Side-chain changes in a minibinder against a Clostridium transcriptional regulator

The target was a winged helix-turn-helix transcriptional regulator from an unclassified Clostridium.

Target sequence: MEYGSMFNKNDYVILEMLIAEECNSPYKSLTKQFIIKQSGFSHVKVQQVLKSFLLVGFVKEGTKDGNNKTYYYTDKGKEHYMQVFEYSNEDIEILVENNKENENNN

Starting binder sequence: LKKILKAIKKKLKKVKKEANKPGLSESELDQIIYDFLMILRLLRELYKMVEKSGKISKKEKKELIKEIEKLRKEIYKEIAELDKRMNKLSQ

Structure prediction before any mutation:
Amino acid sequence: MEYGSMFNKNDYVILEMLIAEECNSPYKSLTKQFIIKQSGFSHVKVQQVLKSFLLVGFVKEGTKDGNNKTYYYTDKGKEHYMQVFEYSNEDIEILVENNKENENNN
Amino acid sequence: LKKILKAIKKKLKKVKKEANKPGLSESELDQIIYDFLMILRLLRELYKMVEKSGKISKKEKKELIKEIEKLRKEIYKEIAELDKRMNKLSQ
């Protein structure tokens, strides 16, 4: 049905990291080295997950940083991530309640 | 925004407690990783709120962003440890 069953939950750390860093273009992308360092995953795991995400179109290769390949997320990848990690009602209440308080303080 | 951060920290503490329970199955570890990833989503929303806010100083923004990044690094470390535990279960 969805790609979510193709990937373990821990694989999504890599896609989450790209989204959080707003790496959404060839010129705004992360090296594999940075992803390994920040995730704490092995080189082999990161390489396999990135290869799989490239294959399904969740990420693309960006502009090289020297000899280092870089990666950025696609719209397809972001949409998939949002579908897998839907907010619960509790999570929504955390964001909505405190957001209202901040607006009211002004 | 500090209240949102406090609520997120409370949720993170609860998930970390679950991760430290003995005898977790592969399915339970997968659920805990999902819960950590949901906290990362909440932190990203908080980050966006901090960046867009016209109501707090640049100093307060930097302090909140620094704390958000600290928590994100902590969560990456937690997920990496759970990944190792899951790999051992599959052996």

All structures and outcomes here were predicted rather than measured, and real binding may differ.

The first design put methionine in place of Arg44, on the binder's second helix, and glutamine in place of Asp83, on its third. Arg44 had only grazed the target, while Asp83 hydrogen-bonded to target Asn10 and paired with Lys45. Predicted affinity was higher, and this design became the parent for further changes. Met44 lay against target Glu16, Ile19, Ala20 and Tyr81, while Gln83 stayed in contact without either polar bond. Methionine probably suited that largely nonpolar patch, though neither change was tested alone.

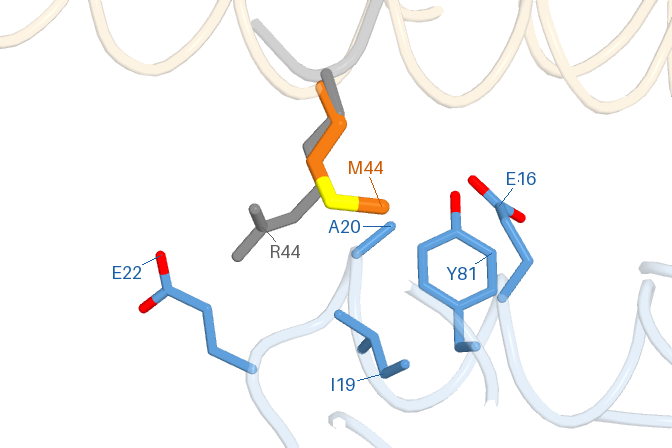
Methionine (orange) in place of Arg44 (gray), with target Glu16, Ile19, Ala20, Glu22 and Tyr81 in blue. Only one of the repeated predictions is pictured each time, with dashes for its possible hydrogen bonds; the text follows the consensus of the predictions, so the two can differ.

Next came histidine in place of Leu40, which rested on target Glu16, and arginine in place of Ile79, which touched target Val13 and Phe41. By the score, this was far inferior to the parent. His40 hydrogen-bonded to Glu16, but Arg79 lost Phe41, and contacts with target Lys9 fell away. A long, charged side chain may have fitted poorly between two hydrophobic residues.

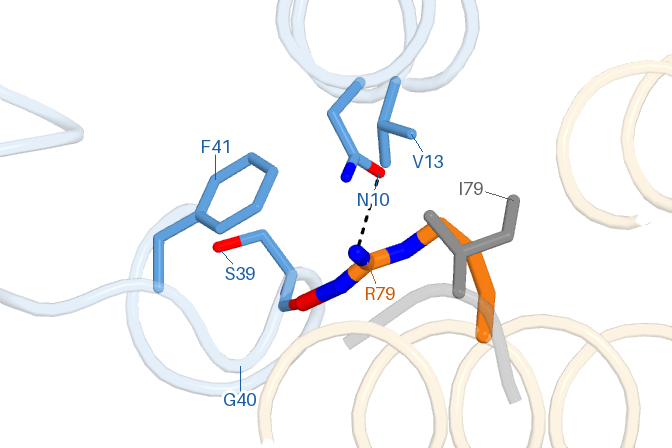
Arginine in place of Ile79, near target Asn10, Val13 and Phe41.

Valine in place of the same Ile79 was then paired with glutamine in place of Met86, which had no lasting contact. The pair proved superior by the score and was carried forward. Val79 kept target Val13 and Phe41 and added Asn10, to which Gln86 hydrogen-bonded. A compact hydrophobic residue and a nearby amide plausibly matched this mixed surface.

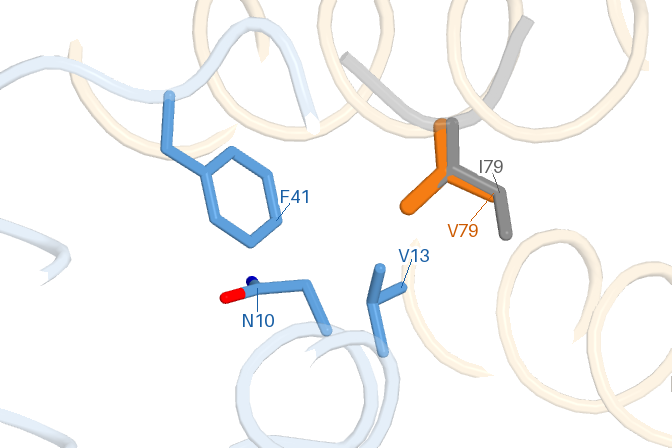
Valine in place of Ile79, beside target Asn10, Val13 and Phe41.

Another design had lysine in place of Asp30, glycine in place of Arg72, leucine in place of Tyr76 and glutamate in place of Ala80. On the target, Asp30 had touched Lys9, Arg72 and Tyr76 had both bonded to Glu16, and Ala80 had met Gly40 and Phe41. Predicted affinity was far lower, and the binder could not be placed reliably. Removing both polar partners of Glu16 was one possible cause.

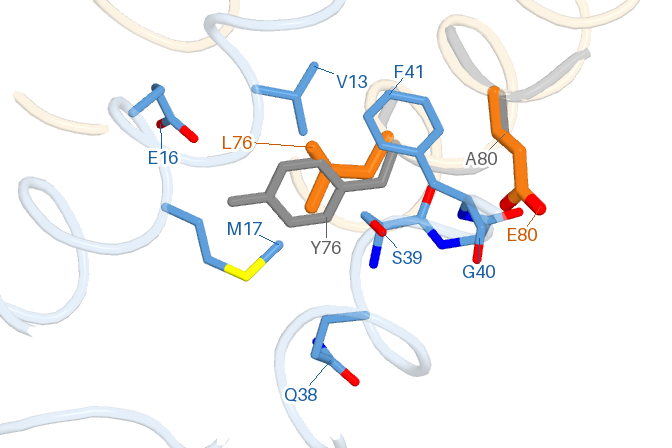
Leucine in place of Tyr76 and glutamate in place of Ala80, overlaid on the parent's pose near target Glu16, Met17 and Phe41.

The following design restored arginine in place of Met44 and aspartate in place of Gln83. It added asparagine in place of Asp35, which had no steady partner, and aspartate in place of Glu45, which touched target Leu95. The result was inferior by the score. Asp83 regained its salt bridge and Asp45 hydrogen-bonded to target Tyr87, but Arg44 lost target Glu16 and Tyr81 and approached Lys78. Poorer packing and charge repulsion may have outweighed the new bonds.

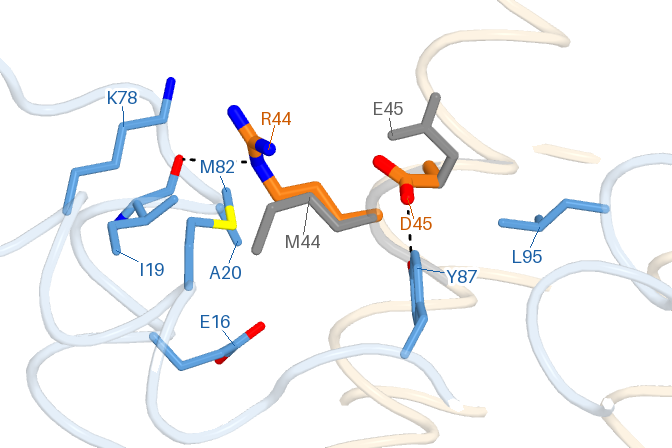
Arginine in place of Met44 and aspartate in place of Glu45, with target Ile19, Lys78, Tyr87 and Leu95.

Then came alanine in place of Leu37, tyrosine in place of Arg41, leucine in place of Met44 and tryptophan in place of Gln83. Leu37 had covered target Tyr12, Val13, Glu16 and Phe85, and Arg41 had hydrogen-bonded to the target backbone at Met82 and Phe85. Met44 lay by target Ile19, and Gln83 by Asn10. Predicted affinity came out much lower. Ala37 retained only Phe85, Leu44 lost Glu16, and Trp83 lost Asn10. Tyr41 made neither backbone bond, suggesting that a ring could not replace arginine's hydrogen-bond donors.

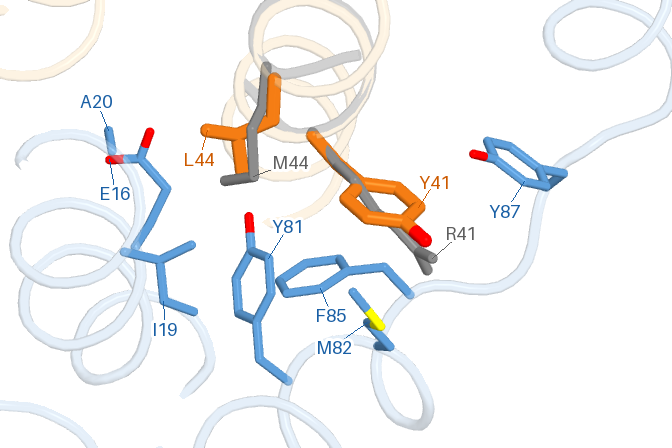
Tyrosine in place of Arg41 and leucine in place of Met44, facing target Ile19, Tyr81, Met82 and Phe85.

Tryptophan in place of Ile4, on the first helix, accompanied threonine in place of Ala80. Ile4 had touched target Leu95 and Asn98, and Ala80 the target's Gly40 loop. This design was greatly inferior by the score. Both new residues gained hydrogen bonds, yet Gln83 lost target Phe41 and Met49 lost target Leu95. The added bulk perhaps disturbed the surrounding fit.

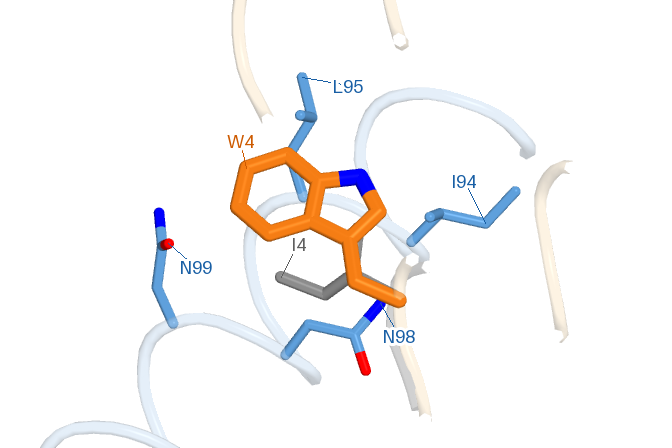
Tryptophan in place of Ile4, beside target Ile94, Leu95 and Asn98.

Asparagine in place of Lys3, a salt-bridge partner of target Glu101, was tried with valine in place of the broadly packed Leu37. Predicted affinity was essentially unchanged, so the parent stayed. Asn3 touched only target Asn98, and Val37 only target Phe85. The lost contacts apparently contributed little.

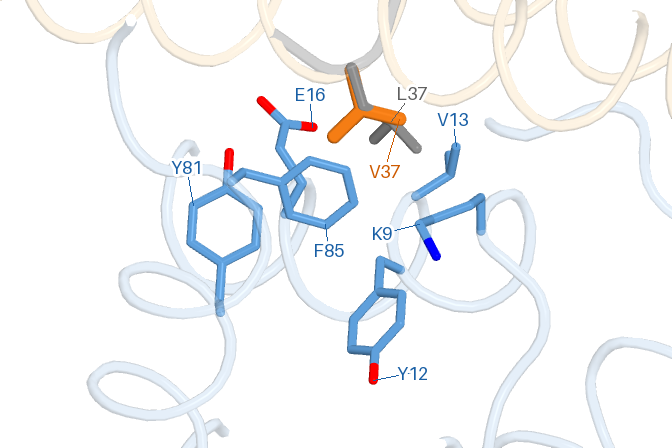
Valine in place of Leu37, among target Tyr12, Val13, Glu16 and Phe85.

Valine in place of Leu37 returned with methionine in place of Leu1, alanine in place of Ile33 and lysine in place of Met38. Leu1 had hardly reached the target, Ile33 had met its Lys9 and Asn10, and Met38 its loop from Phe85 to Tyr87. This combination had higher predicted affinity and became the parent. Lys38 hydrogen-bonded to the backbone of target Glu86 and formed a salt bridge with Asp91, while Ala33 kept the old contacts and Met1 remained peripheral. Lysine's match to this acidic region was a likely contributor, although it was not isolated.

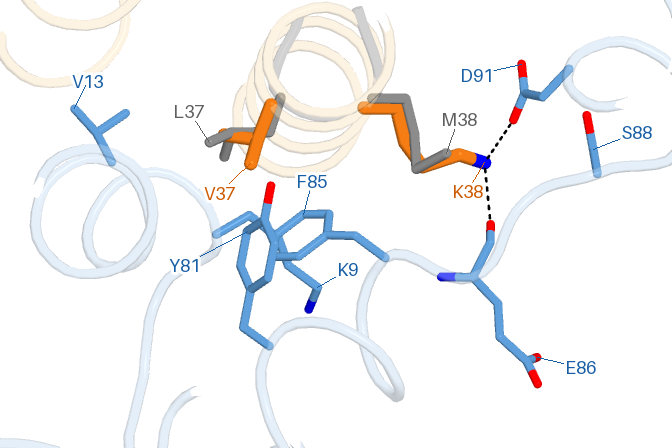
Lysine in place of Met38 and valine in place of Leu37, with target Phe85, Glu86 and Asp91.

The next design carried tyrosine in place of Lys11, tryptophan in place of Asp30, histidine in place of Lys38 and serine in place of Ala80. Both lysines had paired with target Asp91, and Lys11 also with Glu90. Asp30 had bonded to the backbone of target Lys9, and Ala80 had touched Gly40 and Phe41. The score marked it as far inferior. Tyr11 and His38 made little contact, Trp30 lost the backbone bond, and Ser80 bonded to Gly40 but left Phe41. Losing the salt bridges probably hurt.

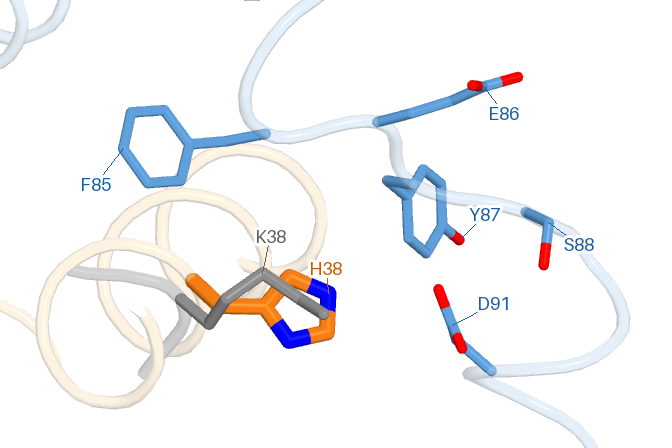
Histidine in place of Lys38, near target Phe85, Glu86 and Asp91.

Methionine in place of Ala7 and threonine in place of Ala33 came with threonine in place of Leu42 and isoleucine in place of Ala80. The alanines had touched target Ile94, Lys9 and Phe41, respectively, and Leu42 had nestled against target Tyr87, Asp91 and Leu95. Much lower predicted affinity followed. The alanine replacements kept their partners, but Thr42 scarcely reached the target, and Val79 lost Phe41. Lost packing at binder position 42 or crowding at 80 could have been responsible.

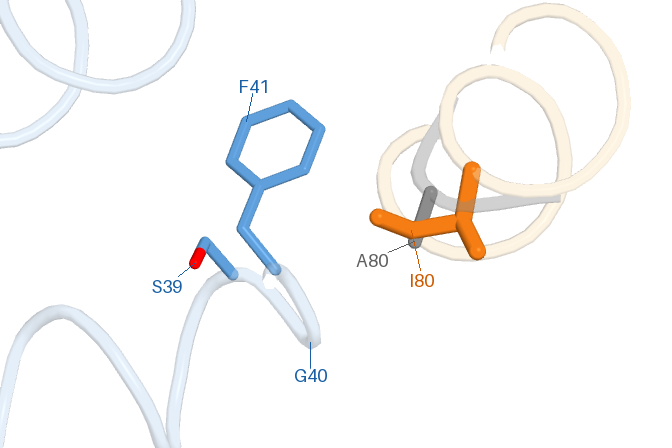
Isoleucine in place of Ala80, beside target Ser39, Gly40 and Phe41.

Isoleucine in place of Ala33, by target Lys9 and Asn10, was combined with arginine in place of Tyr34, which lay against target Lys9, Val84 and Phe85. The design was inferior by a wide margin in the score. Arg34 kept tyrosine's hydrogen bond to the Val84 backbone but brought positive charge close to Lys9. Since earlier parents had tolerated Ile33, repulsion seemed the likelier explanation.

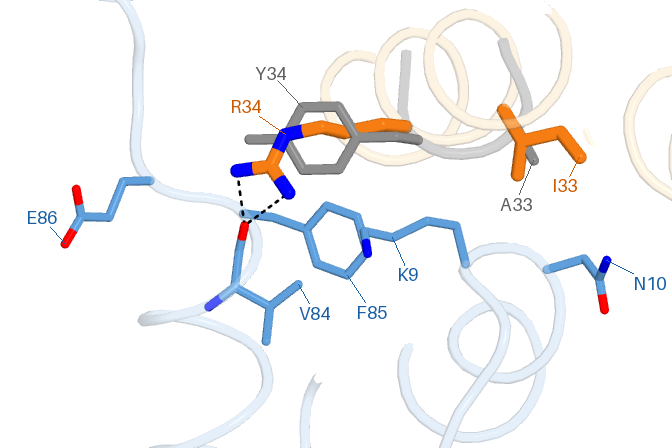
Arginine in place of Tyr34 and isoleucine in place of Ala33, with target Lys9, Asn10, Val84 and Phe85.

Another design put isoleucine in place of Val37 and glutamine in place of Glu45, which touched target Phe85 and Leu95, respectively. It scored about level with the parent and was not kept. Ile37 added target Tyr12 and Val13, and Gln45 still met Leu95. Extra packing at binder position 37 again appeared to matter little.

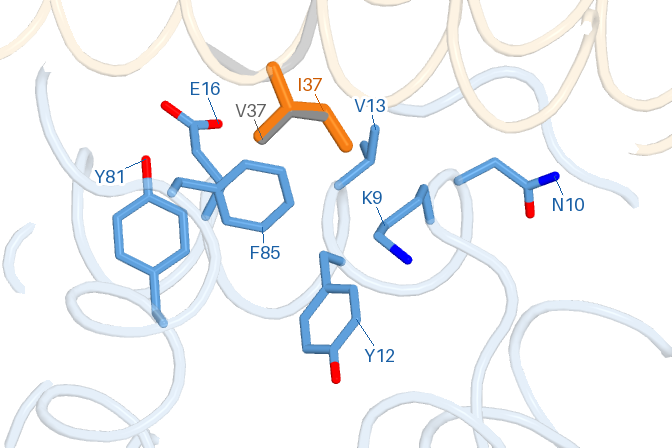
Isoleucine in place of Val37, among target Tyr12, Val13 and Phe85.

Tyrosine in place of Leu40 and tryptophan in place of Arg41 altered neighbors that had touched target Glu16 and bonded to the target's Met82, Phe85 and Tyr87. Predicted affinity was far lower. No dependable arrangement of the complex emerged, so crowding by the rings and loss of arginine's bonds remained conjectures.

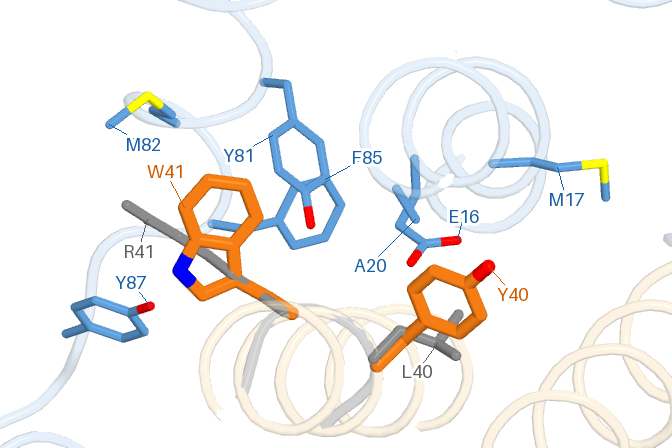
Tryptophan in place of Arg41 and tyrosine in place of Leu40, overlaid on the parent's pose near target Glu16, Tyr81 and Tyr87.

Tryptophan in place of Tyr34, methionine in place of both Arg41 and Leu42, and threonine in place of Gln83 came next. The first three had lined the target's loop around Phe85 and Tyr87, while Gln83 had touched its Asn10, Phe41 and Lys45. By the score, the design was greatly inferior. Thr83 gained a hydrogen bond to Asn10, but Trp34 and Met41 made no backbone bonds, and neither methionine reached Tyr87. Packing alone seemed a poor substitute for those bonds.

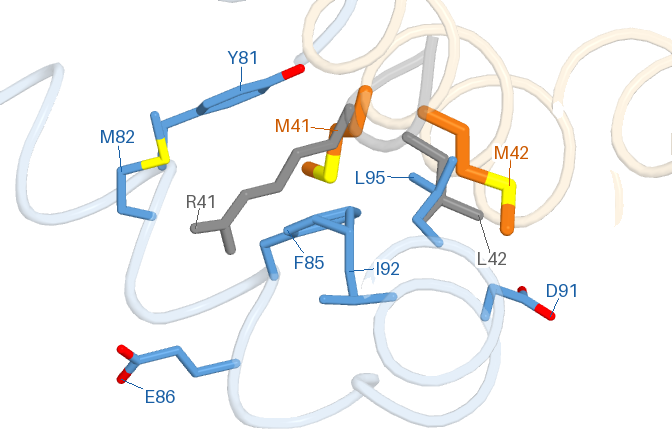
Methionine in place of both Arg41 and Leu42, facing target Tyr81, Phe85, Asp91 and Leu95.

Asparagine in place of Leu40 was paired with threonine in place of Tyr76. Both old residues had contacted target Glu16, and the tyrosine also lay across target Val13, Met17 and Gln38. Predicted affinity was much lower, and the binder's placement was uncertain. The shorter, polar side chains may have been unable to cover that surface.

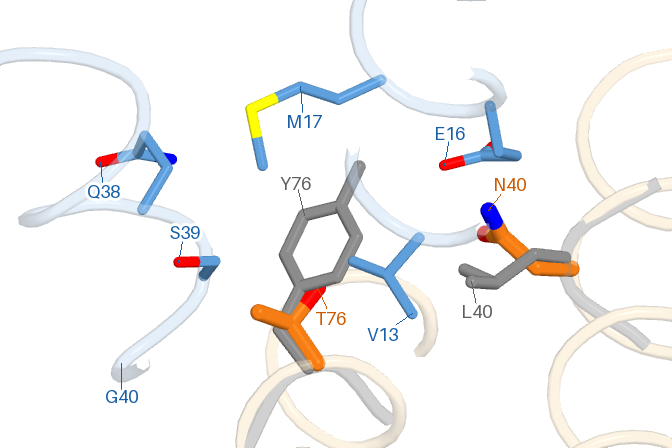
Threonine in place of Tyr76 and asparagine in place of Leu40, overlaid on the parent's pose near target Val13, Glu16 and Met17.

The best design overall was therefore the parent that introduced Lys38, which also carried Met1, Ala33, Val37, Met44, Val79, Gln83 and Gln86. It was far superior to the start by the score, and its interface was confidently predicted.

Its sequence was: MKKILKAIKKKLKKVKKEANKPGLSESELDQIAYDFVKILRLLMELYKMVEKSGKISKKEKKELIKEIEKLRKEIYKEVAELQKRQNKLSQ

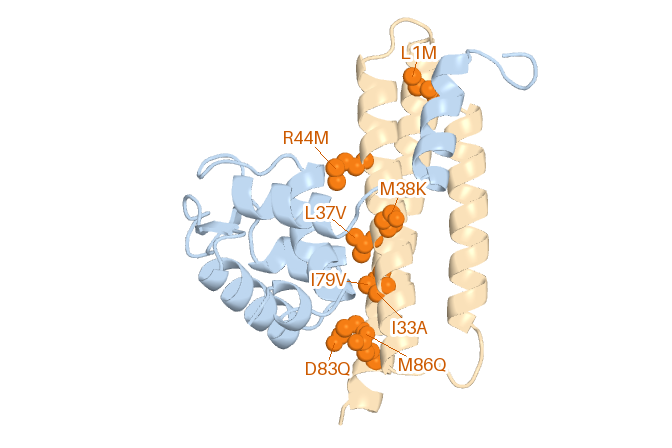
The final complex, with the target pale blue, the binder pale orange and side chains that differ from the start as orange spheres.

For this target, the predictions favored a second helix that hydrogen-bonded to the backbone around target Phe85 through Tyr34, Lys38 and Arg41, supported by hydrophobic Leu40, Leu42 and Met44. They favored lysines at binder positions 11 and 38 facing the target's acidic Glu90 and Asp91 region. On the third helix, they favored Arg72 and Tyr76 at target Glu16, small nonpolar residues at 79 and 80 against target Phe41, and glutamines at 83 and 86. Binder position 37 accepted valine, leucine or isoleucine.

The predictions argued against positive charge at binder positions 34, 44 and 79, replacing Arg41 or Tyr76, shortening Leu42 and enlarging Ala80. Because the changes always came in groups, each of these preferences remained an inference.